Nanobody substitutions against archaeal ribonuclease P protein component 2

Target sequence: MSSLPTLRDKKRYIAFEITSEQTITRQEIGEETMNSICSLFGDTGASEINFGLMSYDGRYGIIRCARDRTTETRAALACMNKIHGSRVSIQVLGISGTIKGAIEKFIQQPLNKEP

Starting nanobody (VHH) sequence: QVQLVESGGGLVQPGGSLRLSCAASGFLLSLYYMTWVRQAPGKGPEWIADIKGEGITNRDDSTKGRFTISRDNAKNTLYLQMTSLKPEDTALYYCTARIGDDDEDEDPDHYRGPGTQVTVSS

Folding the sequences together gives this model.
């Protein structure tokens, strides 16, 4: 029995929208999210969360976390209200088991008008 | 429907310029790793340039700044500005979109278009 996790990996993808006084770069959002995670949960908690920034365009983004750590990851995002002096507001739009699902359901589907 | 449609190709003389467009519908291309690829008759596909969600671009050294990738997020459209065209640039040019940067590349091509023909001949 070999079970190498791939698409059924223990990961979740969180879609978010950031509103900010100034455009926040991919590097800034990634670094500050990791800083928030480490501040709240320490290095051990950060390792367990397994944060990654999968996609980001300055307004919308997708982050990865461990399947059972979505609550902690959302808490870290909620604690972020300023990045490099700019006031920010981060809204979680939804959570999916795939990057494609997170984008299509929570970012793209609202942009595609219903008939 | 989700699709990519290229345009702007055609017949041009050596030394000329063209601007190719890749219009996306049904998805937000700013969240994707977008690329331009070309394929000449009898050859395999050749990567030309890419642009990431924040606008960071990379391009193949063989074009040496003759080709510039850009994007207009408001129009959901990707561009390839081509200058100093040579007969060797004759090919079918198409765009691709993929999700997942370096670490999660499980499905490298999410969408691709049918392409637009560029022919450089005197």

The site on ribonuclease P protein component 2 spanned strands and neighboring helical surface. In the starting model, the binder's CDR1 lay against target Y60, I107 and L111, flanked by polar D57 and Q108. CDR3 reached target M54, I99 and K100 and the basic pair K11 and R64. Residues are numbered sequentially along each chain, not by an antibody scheme.

All structures and changes in binding were computed, and none was checked by experiment. Each mutant was compared with the parent sequence, meaning the best design up to that point.

The first mutant combined L31→F and Y33→K in CDR1 and was disfavored by the calculation. Binder L31 had rested against target D57, Y60 and I107, its backbone hydrogen-bonded to target S55, while binder Y33 had no steady partner. The mutant could not be placed reliably on the target, so its contacts were unknown.

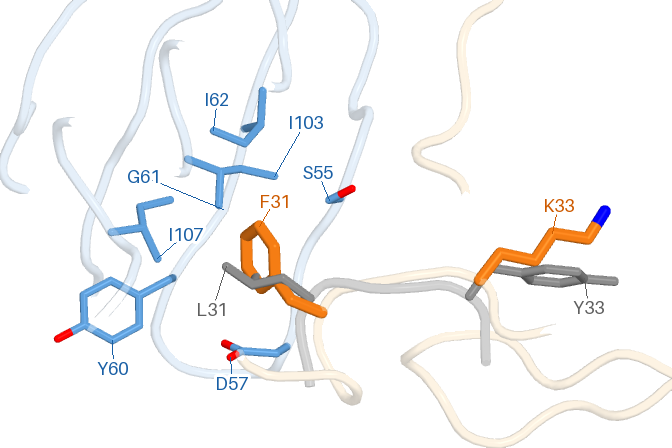
L31→F and Y33→K near target D57, Y60 and I107, with old side chains gray, new ones orange and target residues blue. The close-ups each come from a single predicted structure, whose polar contacts are dashed; the text follows the consensus of the predictions, so the two can differ.

S30→I in CDR1 with D101→I in CDR3 was predicted to be severely damaging. Binder S30 had hydrogen-bonded to target D57, which an isoleucine side chain cannot do, whereas D101 had only grazed target M54. Losing that bond was a plausible cause, but no dependable pose emerged and the substitutions were not separated.

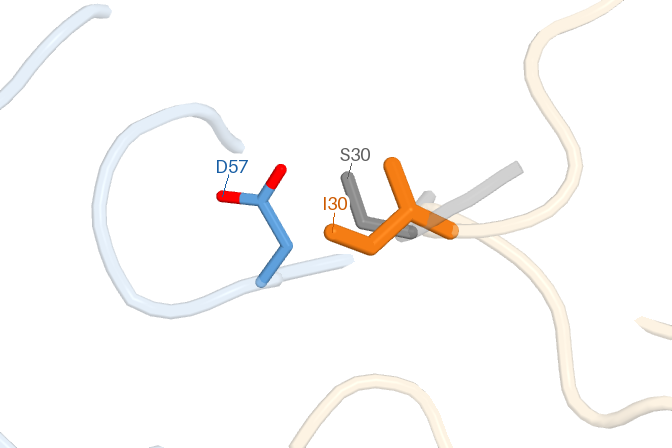
S30→I beside target D57.

The calculation disfavored L31→F paired with E104→D in CDR3. Binder E104 had formed salt bridges with target K11 and R64 and leaned on target M54 and I99. Aspartate keeps the charge with less reach, though the pose was too uncertain to show whether those bridges survived.

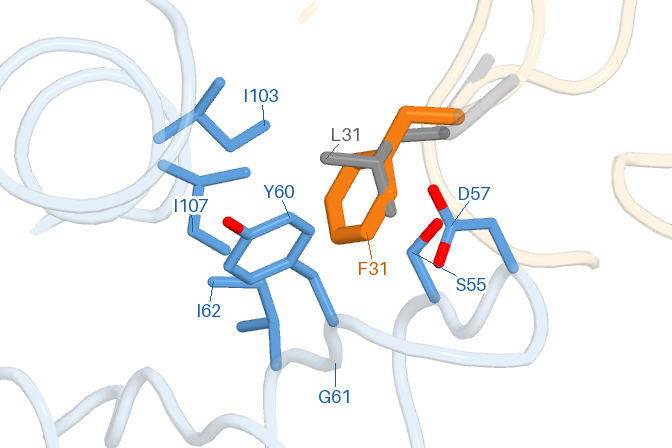
L31→F among target S55, D57, Y60 and I107.

L28→S in CDR1 together with D101→W was predicted to be damaging. Serine would give up much of the nonpolar surface that binder L28 had laid against target Y60 and L111, and tryptophan would add bulk near target M54. Without a reliable complex, either could have been responsible.

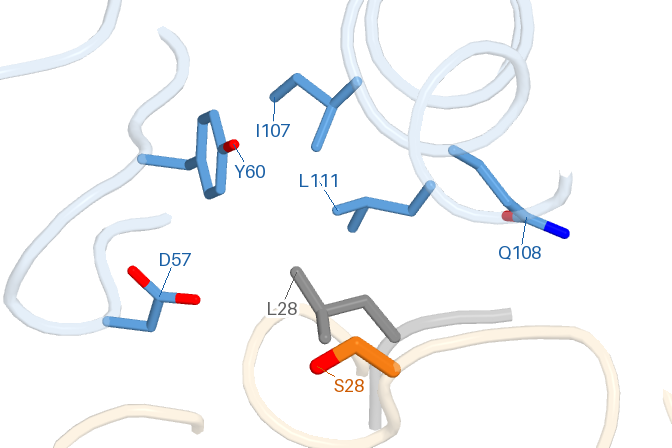
L28→S near target Y60, Q108 and L111.

L31→N alone was strongly disfavored. Asparagine is close to leucine in size, but its amide needs hydrogen-bond partners, which suggests a poor match to the nonpolar surface of target Y60 and I107. The mutant had no well-defined placement.

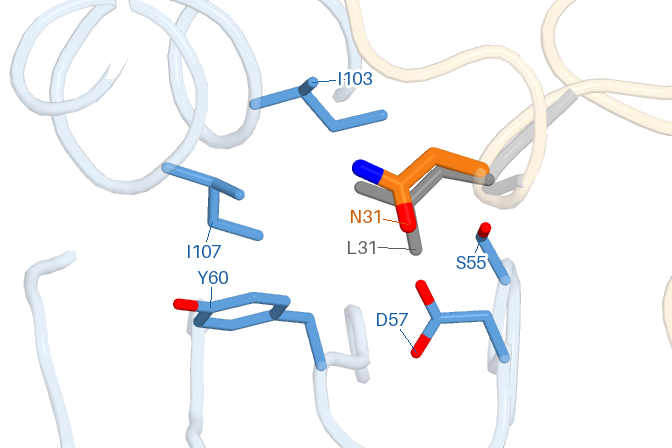
L31→N laid onto the parent's pose, with target D57, Y60 and I107.

A mutant carrying L31→F, E104→D and the CDR3 substitution H110→E was predicted to be highly damaging, and its pose was unresolved. It fared worse than the earlier mutant with just the first two substitutions. Binder H110 had no consistent target contact, so the parent's contacts did not explain the extra cost.

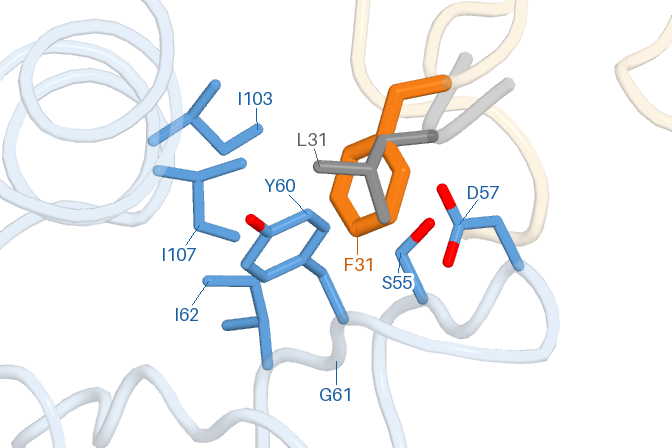
L31→F with target Y60, I62, I103 and I107.

Combining L31→Y, Y32→L and H110→D was also heavily disfavored. Tyrosine put a larger, more polar group where leucine had met target Y60 and I107, and leucine at CDR1 position 32 could not reproduce the side-chain hydrogen bond to target Q108. Both may have mattered, but no trustworthy pose was obtained.

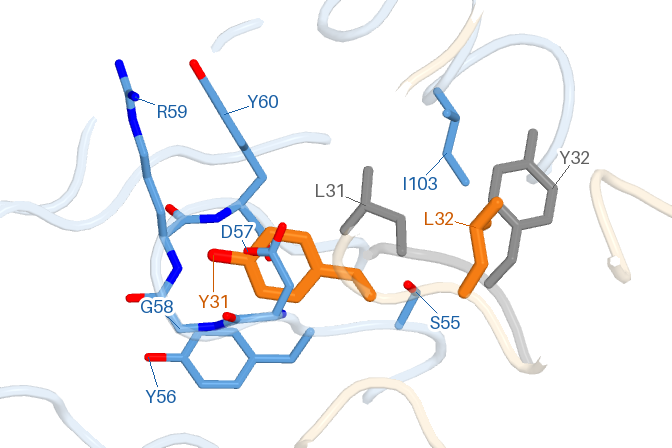
L31→Y and Y32→L laid onto the parent's pose, near target Y56, D57, Y60 and I103.

L31→I by itself was predicted to be damaging and left the binding mode uncertain. Isoleucine matches leucine in size and nonpolar character but branches closer to the backbone. The space beside target Y60 and I107 therefore appeared sensitive to shape as well as polarity.

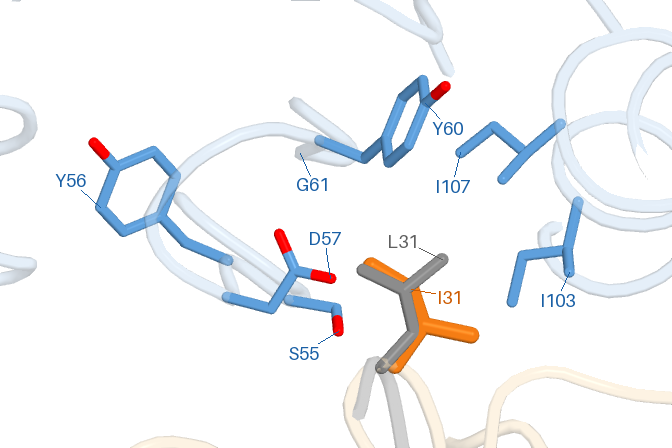
L31→I among target Y56, Y60, I103 and I107.

On its own, L31→F was disfavored, again without a dependable pose. A rigid ring may not fit where leucine lay between target D57, Y60 and I107. This substitution was enough to account for the earlier pairings with Y33→K and with E104→D, so those mutants said little about either partner.

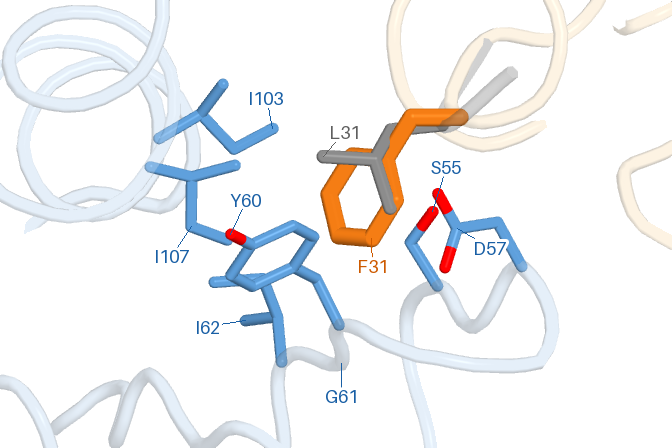
L31→F beside target D57, Y60, I62 and I107.

G55→S in CDR2 was predicted to be tolerated, with no clear gain, and the parent sequence was kept. Neither residue held a steady target contact. The pose shifted, bringing binder D101 against target M54 and binder E104 against target Y13, but also placing binder K52 near target R26. Repulsion between those positive charges may have offset the added packing.

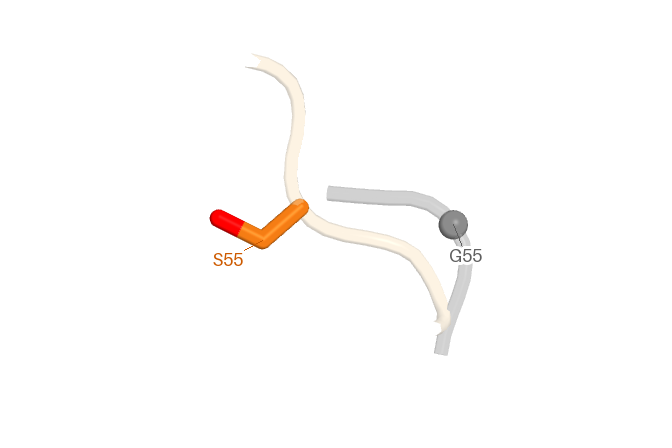
G55→S with the old binder laid onto the new pose and no target residue close enough to draw.

The calculation strongly disfavored L31→T and found no reliable placement for it. Threonine is shorter than leucine, polar and branched near the backbone, so it probably covered target Y60 and I107 poorly, in keeping with the asparagine and isoleucine results.

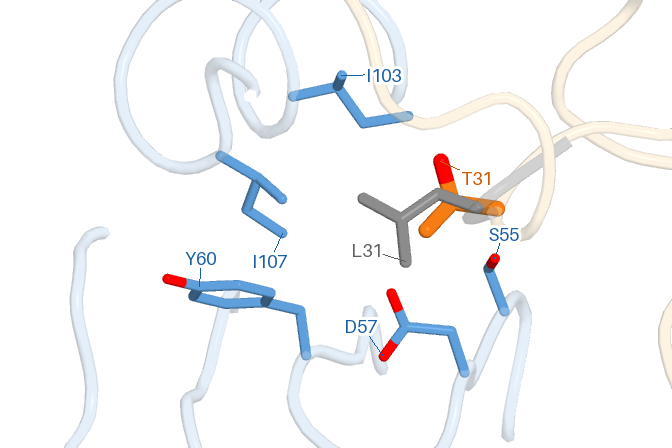
L31→T near target S55, Y60 and I107.

F27→L in CDR1 made little predicted difference and was not adopted on its own. Phenylalanine had rested against target Q108, while leucine only brushed it, suggesting that the ring contributed little.

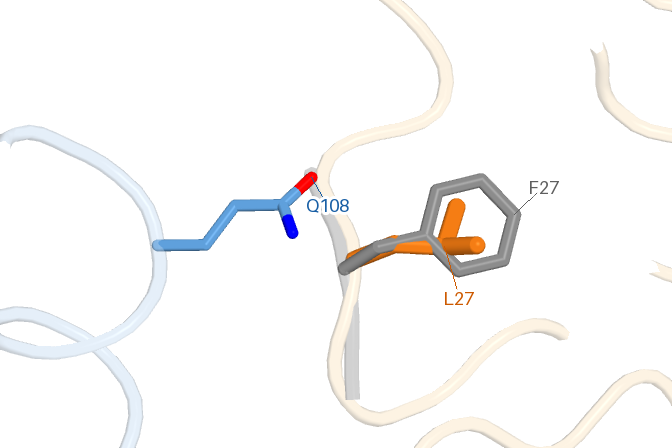
F27→L beside target Q108.

The neighboring G26→S was likewise tolerated in the calculation, leaving the parent sequence unchanged. Glycine's backbone hydrogen bond to target N112 gave way to a glancing contact with target Q108, so that bond seemed dispensable.

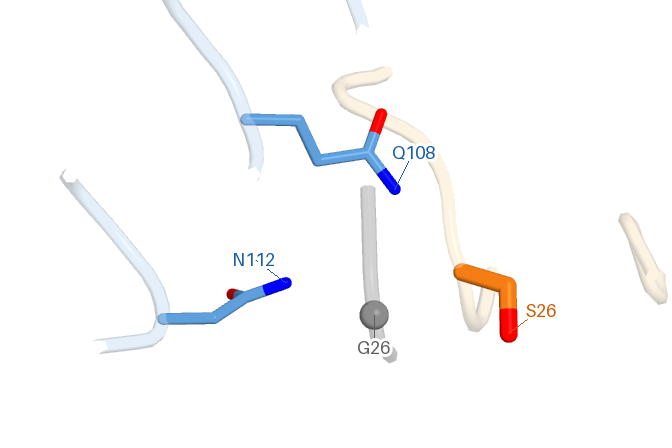
G26→S with target Q108 and N112.

L31→W was predicted to be very damaging. No dependable complex showed where the indole went, but it was probably too large for the space leucine occupied beside target Y60 and I107. The smaller penalty for phenylalanine fitted that reading.

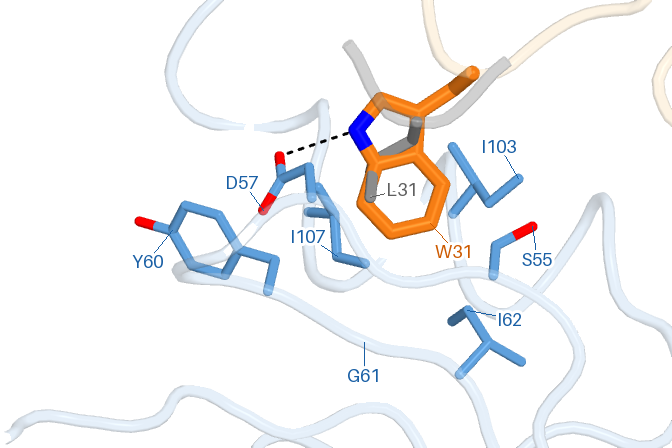
L31→W among target D57, Y60, I62 and I107.

G26→Q, L28→T and H110→W were disfavored as a group. Threonine may have covered target Y60 and L111 less well than leucine, while the other substitutions added bulk near target N112 and at a position without a steady partner. The pose was uncertain, and no single cause could be assigned.

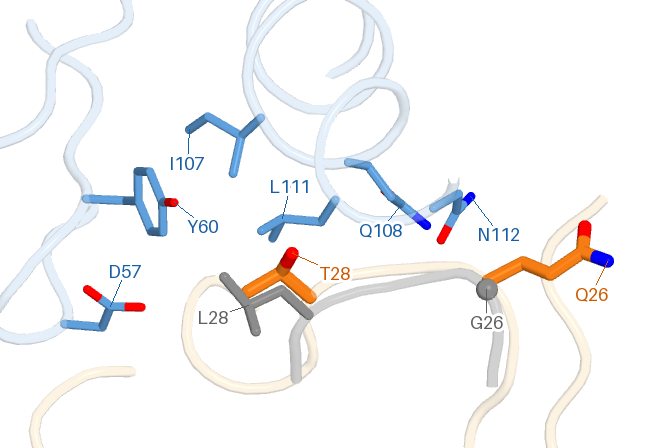
L28→T and G26→Q near target Y60, Q108, L111 and N112.

L31→F with H110→E was predicted to be damaging, in the same range as L31→F alone, and gave no settled pose. Disturbed packing against target Y60 and I107 was again a sufficient explanation. Among the phenylalanine mutants, the large penalty appeared only when E104→D and H110→E were both present.

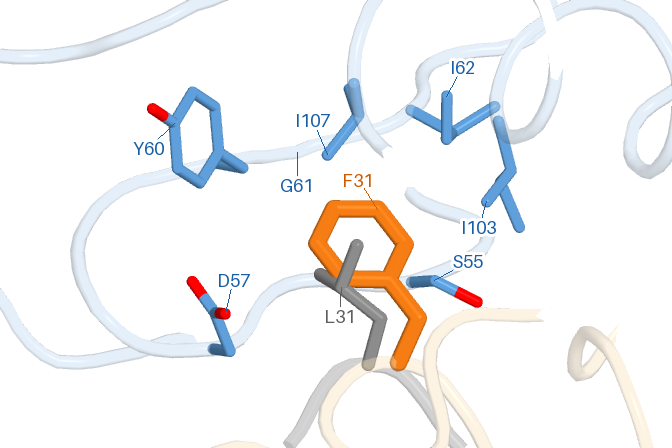
L31→F with target S55, Y60, I103 and I107.

F27→L combined with K52→Y in CDR2 was favored by the calculation, and this mutant became the parent sequence. Binder L27 again only skimmed target Q108. K52 had lacked a steady partner, whereas Y52 hydrogen-bonded to the backbone of target M54. Elsewhere, binder G26 gained a backbone hydrogen bond to target Q108, and binder L31 gained contact with target Y56. Because F27→L alone had been neutral, K52→Y was the likelier source of the gain, perhaps through its new bond or by removing a positive charge near target R26.

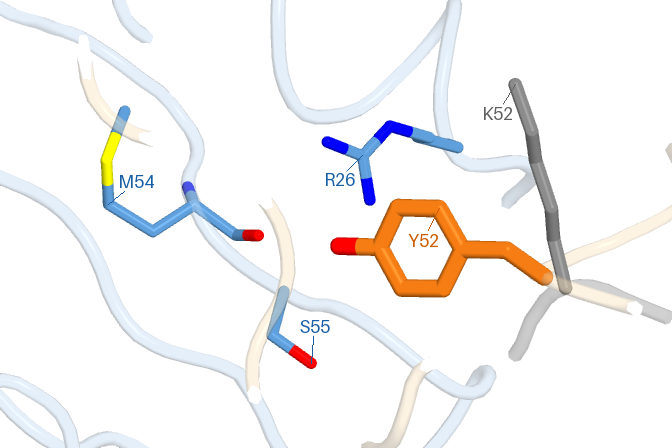
K52→Y with target R26, M54 and S55.

Adding L28→Y, G55→S and the CDR3 substitution G100→Y was predicted to be highly advantageous, and all three were carried forward. Binder Y28 kept leucine's contacts with target Y60 and L111 and extended to I107, although the backbone hydrogen bond to target Q108 was lost. Binder S55 had no steady contact, and Y100 lightly touched target M54 and I99, where glycine had grazed only the latter.

The pose also shifted. Binder D101 gained a salt bridge to target K11 and both packed against and hydrogen-bonded to target Y13, while binder Y52 lost its bond to target M54. Broader aromatic coverage at position 28 and a better-seated D101 were plausible reasons for the gain, but no substitution could be credited individually.

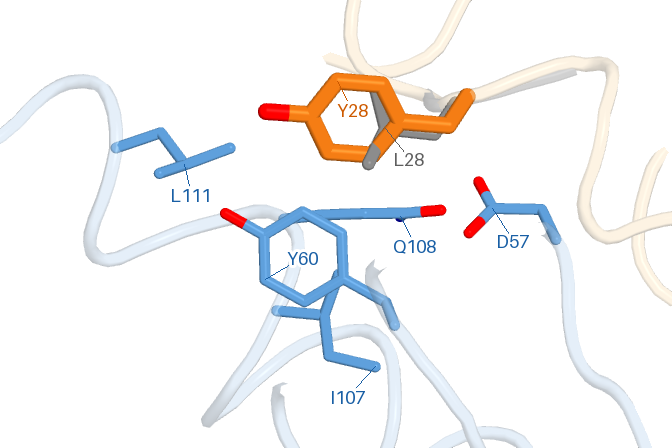
L28→Y among target Y60, I107, Q108 and L111.

E54→D in CDR2 was favored over that parent sequence and was retained. It shortened the side chain while preserving the negative charge. Neither residue made a steady contact with the target, so the contacts did not explain the improvement.

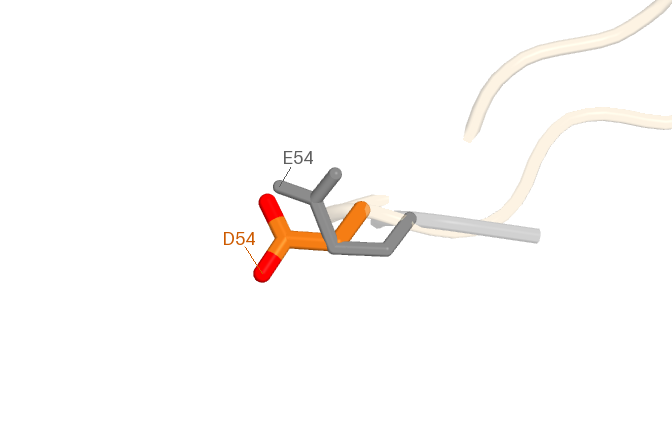
E54→D, with no target residue close enough to draw.

The best design overall carried F27→L, L28→Y, K52→Y, E54→D, G55→S and G100→Y. The calculation favored it strongly over the start and modelled its interface with confidence.

Final sequence: QVQLVESGGGLVQPGGSLRLSCAASGLYLSLYYMTWVRQAPGKGPEWIADIYGDSITNRDDSTKGRFTISRDNAKNTLYLQMTSLKPEDTALYYCTARIYDDDEDEDPDHYRGPGTQVTVSS

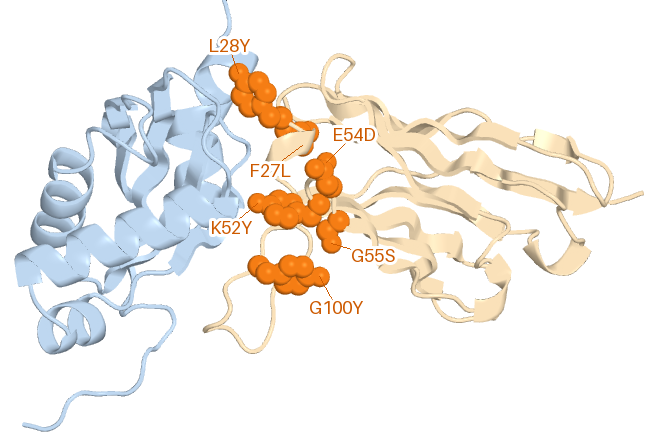
The whole final complex, with the target pale blue, the binder pale orange and side chains that differ from the start as orange spheres.

For this target, the predictions favored a CDR1 built around leucine at position 31, which in the final model lay among target Y56, D57, Y60, I103 and I107. Around it, the preferred design had a broad aromatic side chain at 28 covering target Y60, I107 and L111, with binder S30 and Y32 supplying hydrogen bonds to target D57 and Q108, respectively. In CDR2, tyrosine appeared preferable to lysine at 52, where it ultimately hydrogen-bonded to target R26 and the backbone of target Y56.

The favored CDR3 presented acidic side chains at positions 101 to 104 to the basic patch of target K11 and R64. Binder I99 supplied nonpolar contact with target M54 and I99, and binder H110 and Y111 lay against target K100. These roles rested on modelled contacts, since no CDR3 substitution was tested alone. Binder positions 26, 27 and 55 tolerated the modest substitutions tried singly.

The predictions argued most clearly against replacing binder L31 with aromatic, polar or beta-branched residues. More tentatively, because the evidence came from combined substitutions, they disfavored small polar residues at 28, loss of the hydrogen-bonding side chains at 30 and 32, and nonpolar replacements for D101.